The target was the sarcosine oxidase subunit SoxG from Paracoccaceae.

Target sequence: MSEREFQGYVTIRQQSDHSMFTLRASLASSKVKAVLKTCLNVAVPKRGTYAQTGETLLAWMSPDELLIMVPKDAGGAAFAALEQALDGLHYLLADVSDARSRFTIEGGSAREVVAKLAPMDVSAAQFGVGSFARTRFAQVTGAIFVEQEDRLSLICFRSVQDYVFALLCGAAKPGSEVSAQS

Starting minibinder sequence: GKRAKSLEAFLLNLAILMAAKRKKGKADKFSPKTLKAFLKLGKKVAKQKGVKNLEKIEEKAEEVEKEIDEGGSVKEIVEAIIEIMKEVLNSN

Predicted starting complex, target first:
């Protein structure tokens, strides 16, 4: 269990409080939508967004793919409920909790830290609370979403988690603030 | 705290799901694996909430787990799990 933390000009933390699943299925299907509402009480989000009820999130990955995040202690029940309710439909459900890592970037300059690493516009005007996007972080792929105005989450493959943590810490190093340098 | 309230909300949703399936005469559609997972979540919420009758709830849950393992009546098992969930959710 890795729960690392770095205190730079923003706080970088590795989080282990959620189970993560991927669901491949037609997101336009009324049956799939009904399963998600019944089992998780969350509506299918629009492109570029996530939706949530409490600590359970659905993030739009593609027209036929969702990332599902549930509280870690609810992971077994959630997976079992989904698996049972999707039976007979065309789908692929996978528990990816041990294959993904999540970091939070928290502080007034959190977006500046992400902007150093990702080739996307993460300004509040373009990437507000509720936004979700797949992107690159330097040399690796991943995803980022905005939990709160000053708190972003980054998801990457577990195999590159040490690389990503080092990137985040380097970008957040005290004295490396972009506004302070300009 | 926030984690405890989040697990309670999820448990409530599962209790509603189970009750709806029972009402439609589909209680026997729950697999033993699913029933055990729901029961395990109920126990976790009870512990995290600090319910006064935790020992009684845990004893009831162990009896239900035994019934699941022994192939007992799925309808009776579903009703027992729903009652456990209600007891956990209604406790202060």
């Amino acid at each position: 269990m890795s729960e690392r933390e770095f205190q730079g000009y923003v706080t970088i933390r590795q989080q282990s409080d959620h189970s993560m699943f991927t669901l491949r299925a037609s997101l336009a299907s009324s049956k799939v939508k009904a399963v998600l509402k019944t089992c998780l009480n969350v509506a299918v989000p629009k492109r570029g967004t996530y939706a949530q009820t409490g600590e359970t999130l659905l993030a739009w990955m593609s027209p036929d793919e969702l990332l599902i995040m549930v509280p870690k202690d609810a992971g077994g029940a959630a997976f079992a409920a989904l698996e049972q309710a999707l039976d007979g439909l065309h789908y692929l459900l996978a528990d990816v909790s041990d294959a993904r890592s999540r970091f939070t970037i928290e502080g007034g300059s959190a977006r500046e830290v992400v902007a150093k690493l990702a080739p996307m516009d993460v300004s509040a005007a373009q990437f507000g609370v509720g936004s979700f996007a797949r992107t690159r972080f330097a040399q690796v792929t991943g995803a980022i979403f905005v939990e709160q105005e000053d708190r972003l989450s980054l998801i990457c493959f577990r195999s590159v988690q040490d690389y990503v943590f080092a990137l985040l810490c380097g970008a957040a190093k005290p004295g490396s603030e972009v506004s302070a340098q300009s | 705290g926030k984690r405890a309230k989040s697990l309670e909300a999820f448990l409530l949703n599962l209790a509603i799901l189970m009750a709806a399936k029972r009402k439609k005469g589909k209680a026997d559609k729950f697999s033993p694996k699913t029933l055990k997972a729901f029961l395990k979540l109920g126990k976790k919420v009870a512990k995290q909430k600090g319910v006064k009758n935790l020992e009684k709830i845990e004893e009831k849950a162990e009896e239900v787990e035994k019934e699941i393992d022994e192939g007992g009546s799925v309808k009776e098992i579903v009703e027992a799990i729903i009652e456990i969930m209600k007891e956990v959710l209604n406790s202060n």

All structures and effects described here were computed, and none was measured experimentally.

The first mutant combined S31V and L41A and was predicted to bind much worse than the starting sequence. In the binder, loop residue S31 had made a backbone hydrogen bond to target Q84, and L41 in helix 2 had rested against target A74 and A77. The mutant could not be placed reliably on the target. Alanine may have been too short to cover the two target methyl groups, although the substitutions were not separated. The starting sequence remained the parent.

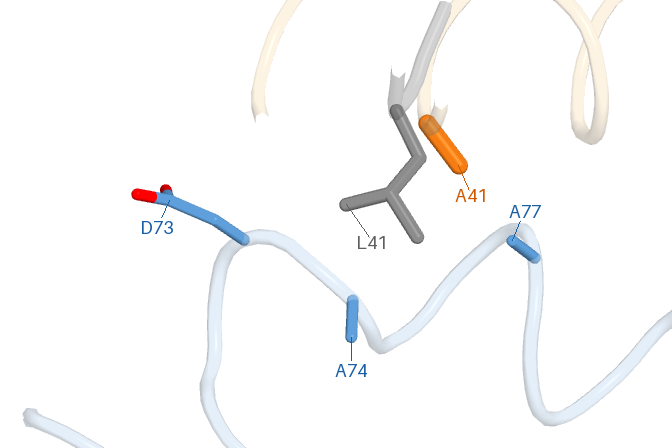
L41A beside D73, A74 and A77 of the target, with the old side chain in gray, the new one in orange and target residues in blue. Only one of the repeated predictions is pictured each time, with dashes for its possible hydrogen bonds; only those that persist from model to model count as bonds in the text.

L41N, made alone, was also predicted to be strongly deleterious and was not kept. Again, no dependable binding mode emerged. Asparagine is close to leucine in size, but its polar amide would find no side-chain partner on target A74 or A77. Both mutants were consistent with a need for a sizeable nonpolar residue here.

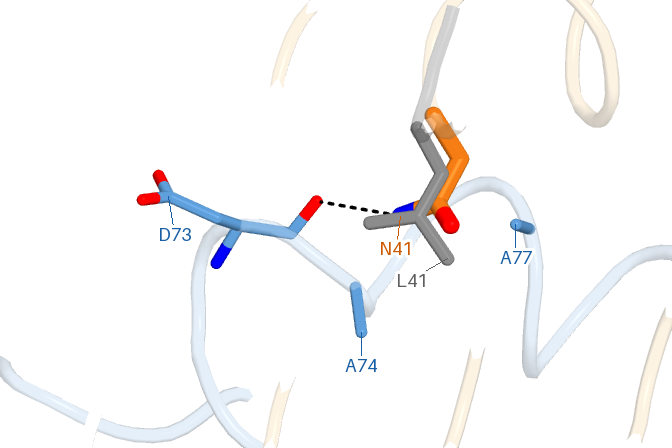
L41N with target residues D73, A74 and A77.

The F10I/T34A mutant was a better predicted binder. In helix 1, F10 had contacted target L40, A74 and A78, whereas the smaller isoleucine met P71 and A74. In helix 2, T34 had packed against and hydrogen-bonded to target Q84, while alanine only grazed target A80. Elsewhere, binder R3 gained a salt bridge to target E55, and binder L17 and F30 reached target A81 and Q84, respectively. The bonds from binder S31 to target Q84 and from binder K33 to target E83 were lost. Smaller side chains may have let the helices settle differently, but neither substitution could be credited alone. This mutant became the parent sequence.

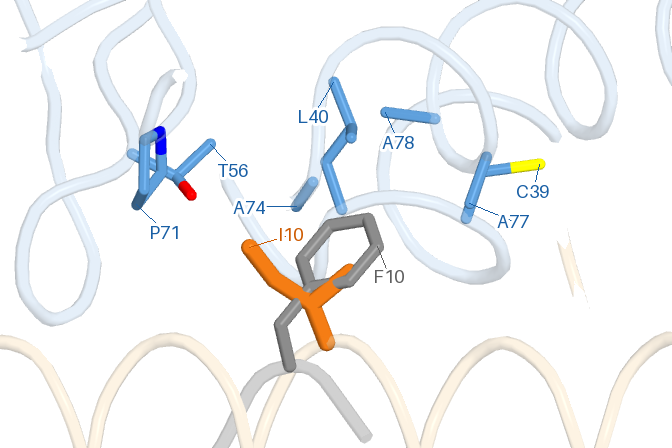
F10I among target residues C39, L40, T56, P71, A74, A77 and A78.

A37W, in helix 2, was expected to give a much weaker binder and was discarded. The alanine had lightly contacted target G76 and A77. Tryptophan made no persistent contact, and the binder adopted a different pose, suggesting that the rigid indole did not fit where the two helices approached closely.

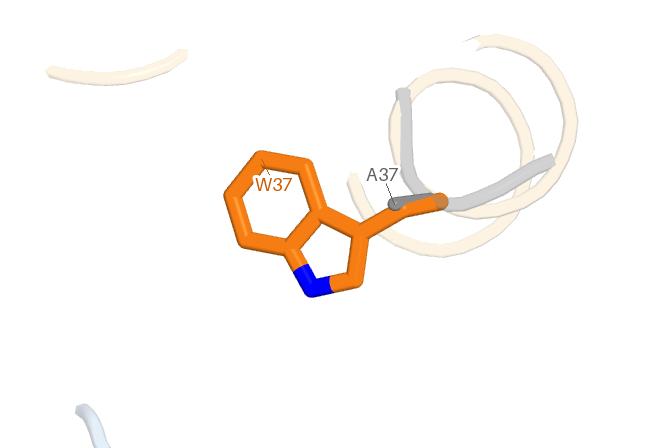
A37W, with the old binder superimposed on the new pose and no target residue near enough to be drawn.

For S6N with Q48H, the predicted effect was negative. S6 in helix 1 had lain against target E55 and hydrogen-bonded to its backbone; asparagine still touched and bonded to that residue. In helix 2, histidine turned the marginal contact of Q48 with target D73 into a hydrogen bond. However, binder R3 lost its salt bridge and backbone hydrogen bond to target D17, along with its contact with target P71. These losses may have outweighed the new bond, and the parent sequence was retained.

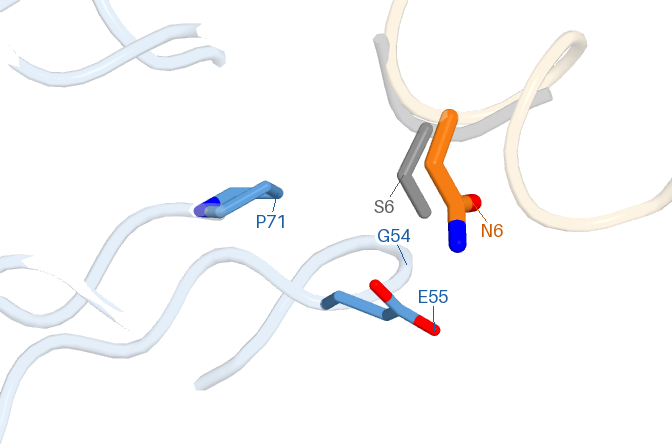
S6N next to target residues G54, E55 and P71.

The I10V/F38Y mutant was predicted to bind much worse. Valine, one carbon shorter than isoleucine, kept the contact with target A74 but no longer reached P71. In helix 2, F38 had covered target A77 and A80, and tyrosine shifted to A77 and A81. Binder A34 gained a contact with target Q84, but binder R3 lost a hydrogen bond to target D17 and its contact with P71, and binder L17 left target A81. Underfilling at position 10 and a hydroxyl on a nonpolar surface were both plausible causes. Neither substitution was carried forward.

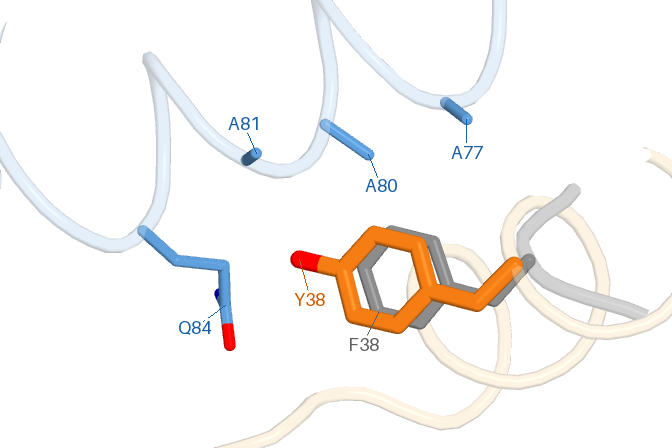
F38Y with target residues A77, A80, A81 and Q84.

K29M, in the binder loop, was predicted to be strongly deleterious and was not adopted. Methionine preserved the backbone hydrogen bond to target Q84 and added a contact with target D87, so the contacts did not explain the result. Removing a positive charge near that aspartate may have contributed, although the lysine had formed no salt bridge with it.

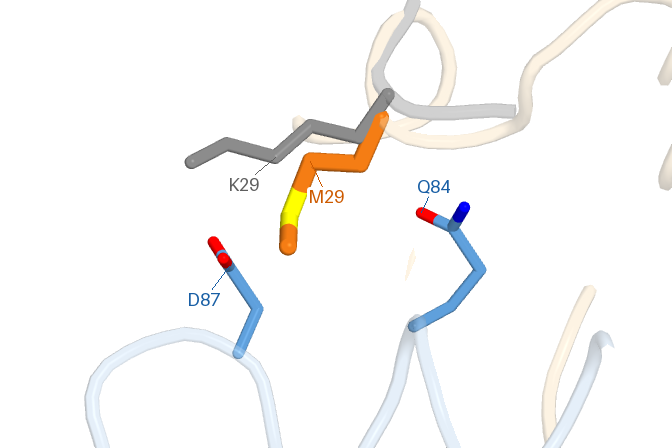
K29M near target residues Q84 and D87.

L7K gave a much poorer predicted binder, leaving the parent sequence unchanged. L7 in helix 1 had nestled against target P71, D73 and A74, and with lysine the model found no trustworthy arrangement of the complex. Despite the nearby aspartate, this site appeared to need a nonpolar side chain, probably because burying a charge against proline and alanine is costly.

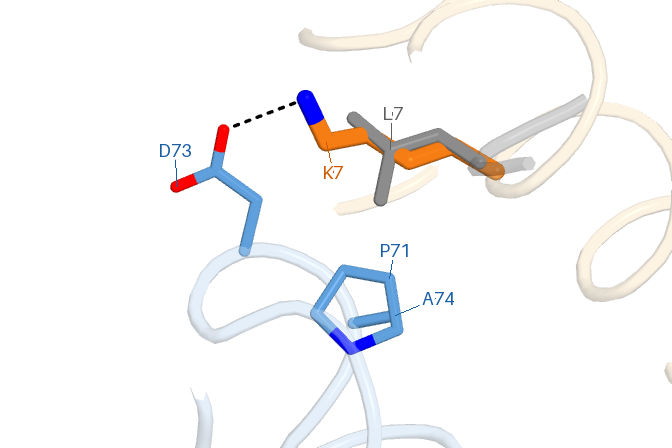
L7K with target residues P71, D73 and A74.

The Q48W mutant was expected to be a weaker binder and was set aside. Glutamine had only brushed target D73, and tryptophan made no lasting contact, although binder K44 gained a hydrogen bond to the D73 backbone. The contacts offered no clear reason for the decline; a large aromatic group at the edge of the interface may have been left exposed.

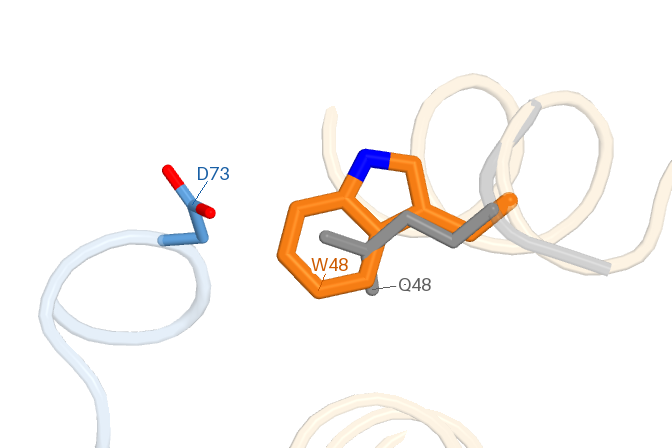
Q48W and target residue D73.

I10L was predicted to be beneficial. Isoleucine had contacted target P71 and A74, whereas leucine kept P71 and exchanged A74 for L40. Binder A37 also settled against target G76. Because the two side chains are isomers, the gain probably reflected shape: leucine branches farther from the backbone, which may have helped it reach target L40, and it is also more readily accommodated in a helix. The mutant became the new parent sequence.

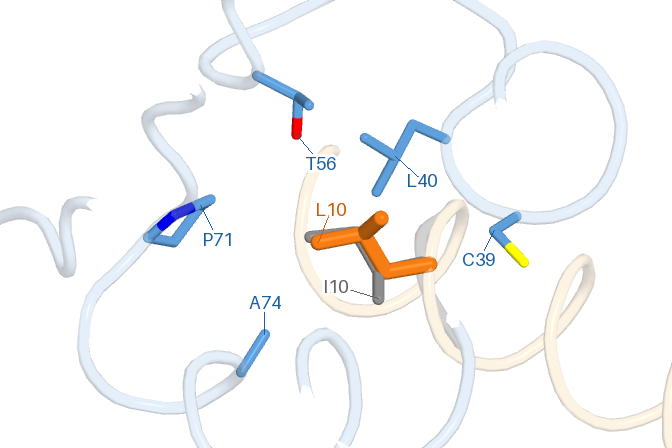
I10L among target residues C39, L40, T56, P71 and A74.

The mutant carrying K2S and S6T, both in helix 1, was predicted to bind better. Serine maintained the contact that K2 had made with target E55. Threonine preserved the hydrogen bond from S6 to the E55 backbone and added packing against target E55 and P71, presumably through its extra methyl group. Binder R3 gained a backbone hydrogen bond to target E55 and lost its hydrogen bond to the target D17 backbone, while binder L10 lost contact with target P71. The individual contributions were not resolved, and both substitutions entered the parent sequence.

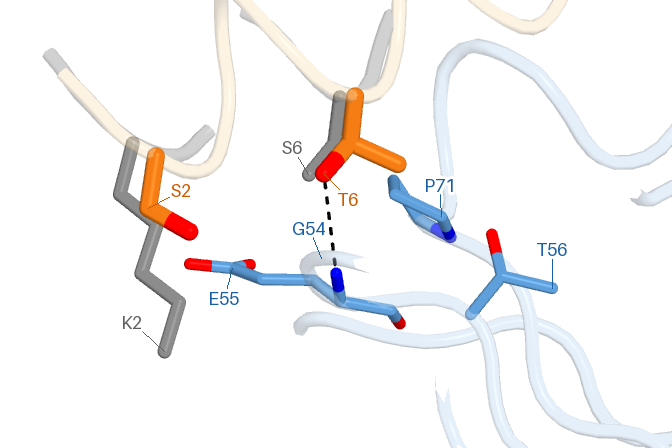
S6T and K2S with target residues G54, E55, T56 and P71.

With L7A and L10I together, the predicted effect was strongly negative. Alanine reduced the contacts of L7 with target P71, D73 and A74 to a glancing one with A74, and isoleucine met target A74 in place of L40. Binder R3 lost its salt bridge and backbone hydrogen bond to target E55, and binder K21 lost its bond to the target Q84 backbone. New contacts from binder S2, R3 and F38 to target E55, D17 and A81, respectively, evidently did not compensate. Isoleucine had already compared unfavorably with leucine at position 10, and truncating L7 probably added to the cost. Both leucines were retained.

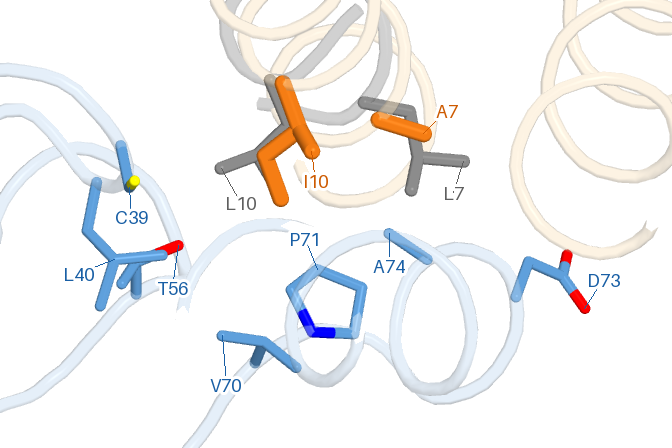
L10I and L7A among target residues C39, L40, T56, V70, P71, D73 and A74.

The combination of A37Q and E59K was predicted to be neutral and was not carried forward. Glutamine kept the alanine's contact with target G76 and extended it to A77. Unlike tryptophan, this slender, flexible side chain apparently found room. Position 59, in helix 3, did not engage the target with either charge.

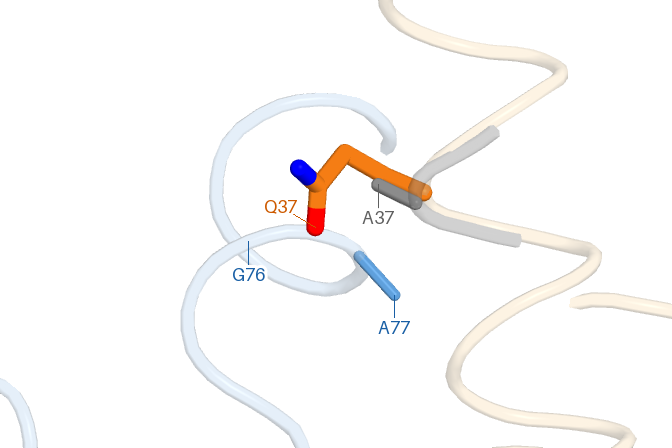
A37Q beside target residues G76 and A77.

I57V left predicted binding essentially unchanged, and the parent sequence was kept. Neither isoleucine nor valine at this helix 3 position made a sustained contact with the target, consistent with a conservative change away from the interface.

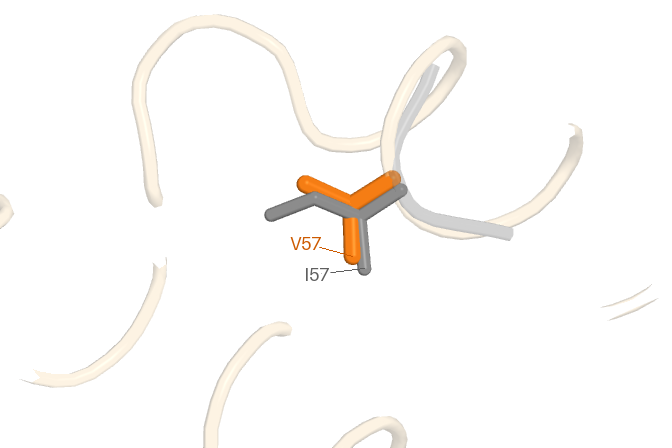
I57V, with no target residue close enough to be drawn.

The A34K/F38L mutant was a much poorer predicted binder. Where A34 had only skimmed target A80, lysine lay against target A80 and E83 and formed a salt bridge with the latter. Leucine retained the contact of F38 with target A77 but lost A80. Binder R3 gained a hydrogen bond to the target D17 backbone, and binder L14 reached target A77. Despite these additions, loss of the phenyl ring or crowding at position 34 may have dominated. Neither substitution was kept.

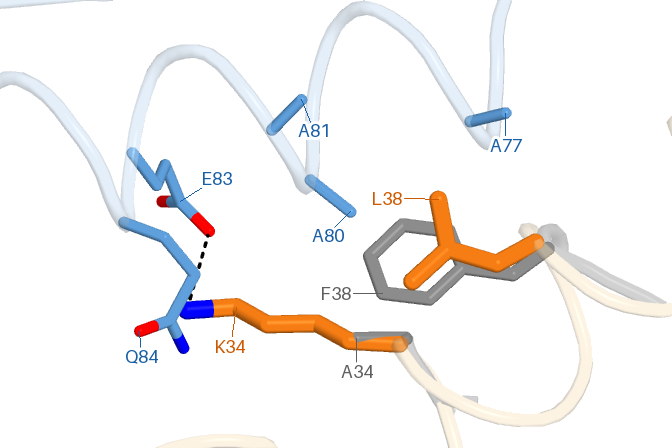
A34K and F38L with target residues A77, A80, A81, E83 and Q84.

S31T with A37Q was predicted to bind about as well as the parent sequence and did not replace it. Threonine, like serine, made only slight contact with target Q84, and glutamine lay against target G76 as alanine had. Binder R3 gained a hydrogen bond to the target D17 backbone and binder F38 reached target A81, without an evident net benefit.

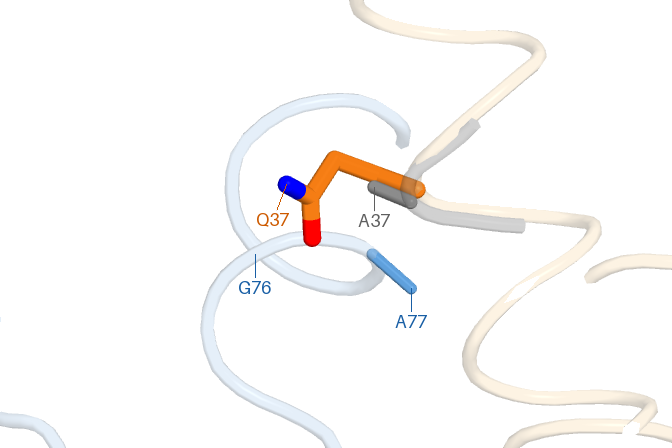
A37Q with target residues G76 and A77.

The best design overall carried K2S, S6T, F10L and T34A. It was predicted to bind much better than the starting sequence, and its interface was modelled with confidence.

Final sequence: GSRAKTLEALLLNLAILMAAKRKKGKADKFSPKALKAFLKLGKKVAKQKGVKNLEKIEEKAEEVEKEIDEGGSVKEIVEAIIEIMKEVLNSN

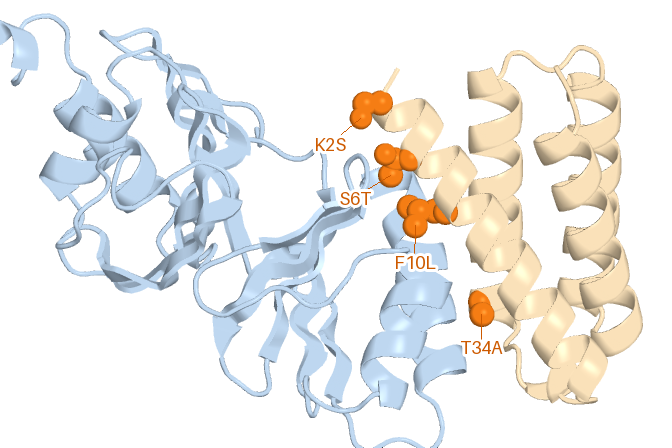
The final complex, with the target in pale blue, the binder in pale orange and side chains that differ from the start as orange spheres.

Overall, the predictions favored nonpolar coverage of target L40, P71 and the alanine-rich helix spanning A74 to A81. Binder leucines 7, 10 and 41 and F38 formed this core, with L17 alongside. Leucine was preferred to isoleucine at position 10, and both paired mutants that replaced F38 fared poorly. Around the core, binder R3 formed salt bridges with target D17 and E55, T6 bonded to the E55 backbone while touching P71, and K44 paired with target D73. Binder N13 bonded to the target C39 backbone, and K21, K29 and F30 gathered around target Q84. Most of these peripheral residues were never varied, so their importance was inferred from contacts alone.

The predictions favored keeping lysine at binder position 29, alanine or glutamine at 37 and, less certainly, a small residue at 34. They argued against charged, polar or shortened side chains at 7 and 41, and against tryptophan at 37 or 48. An added hydrogen bond or salt bridge did not by itself ensure better predicted binding.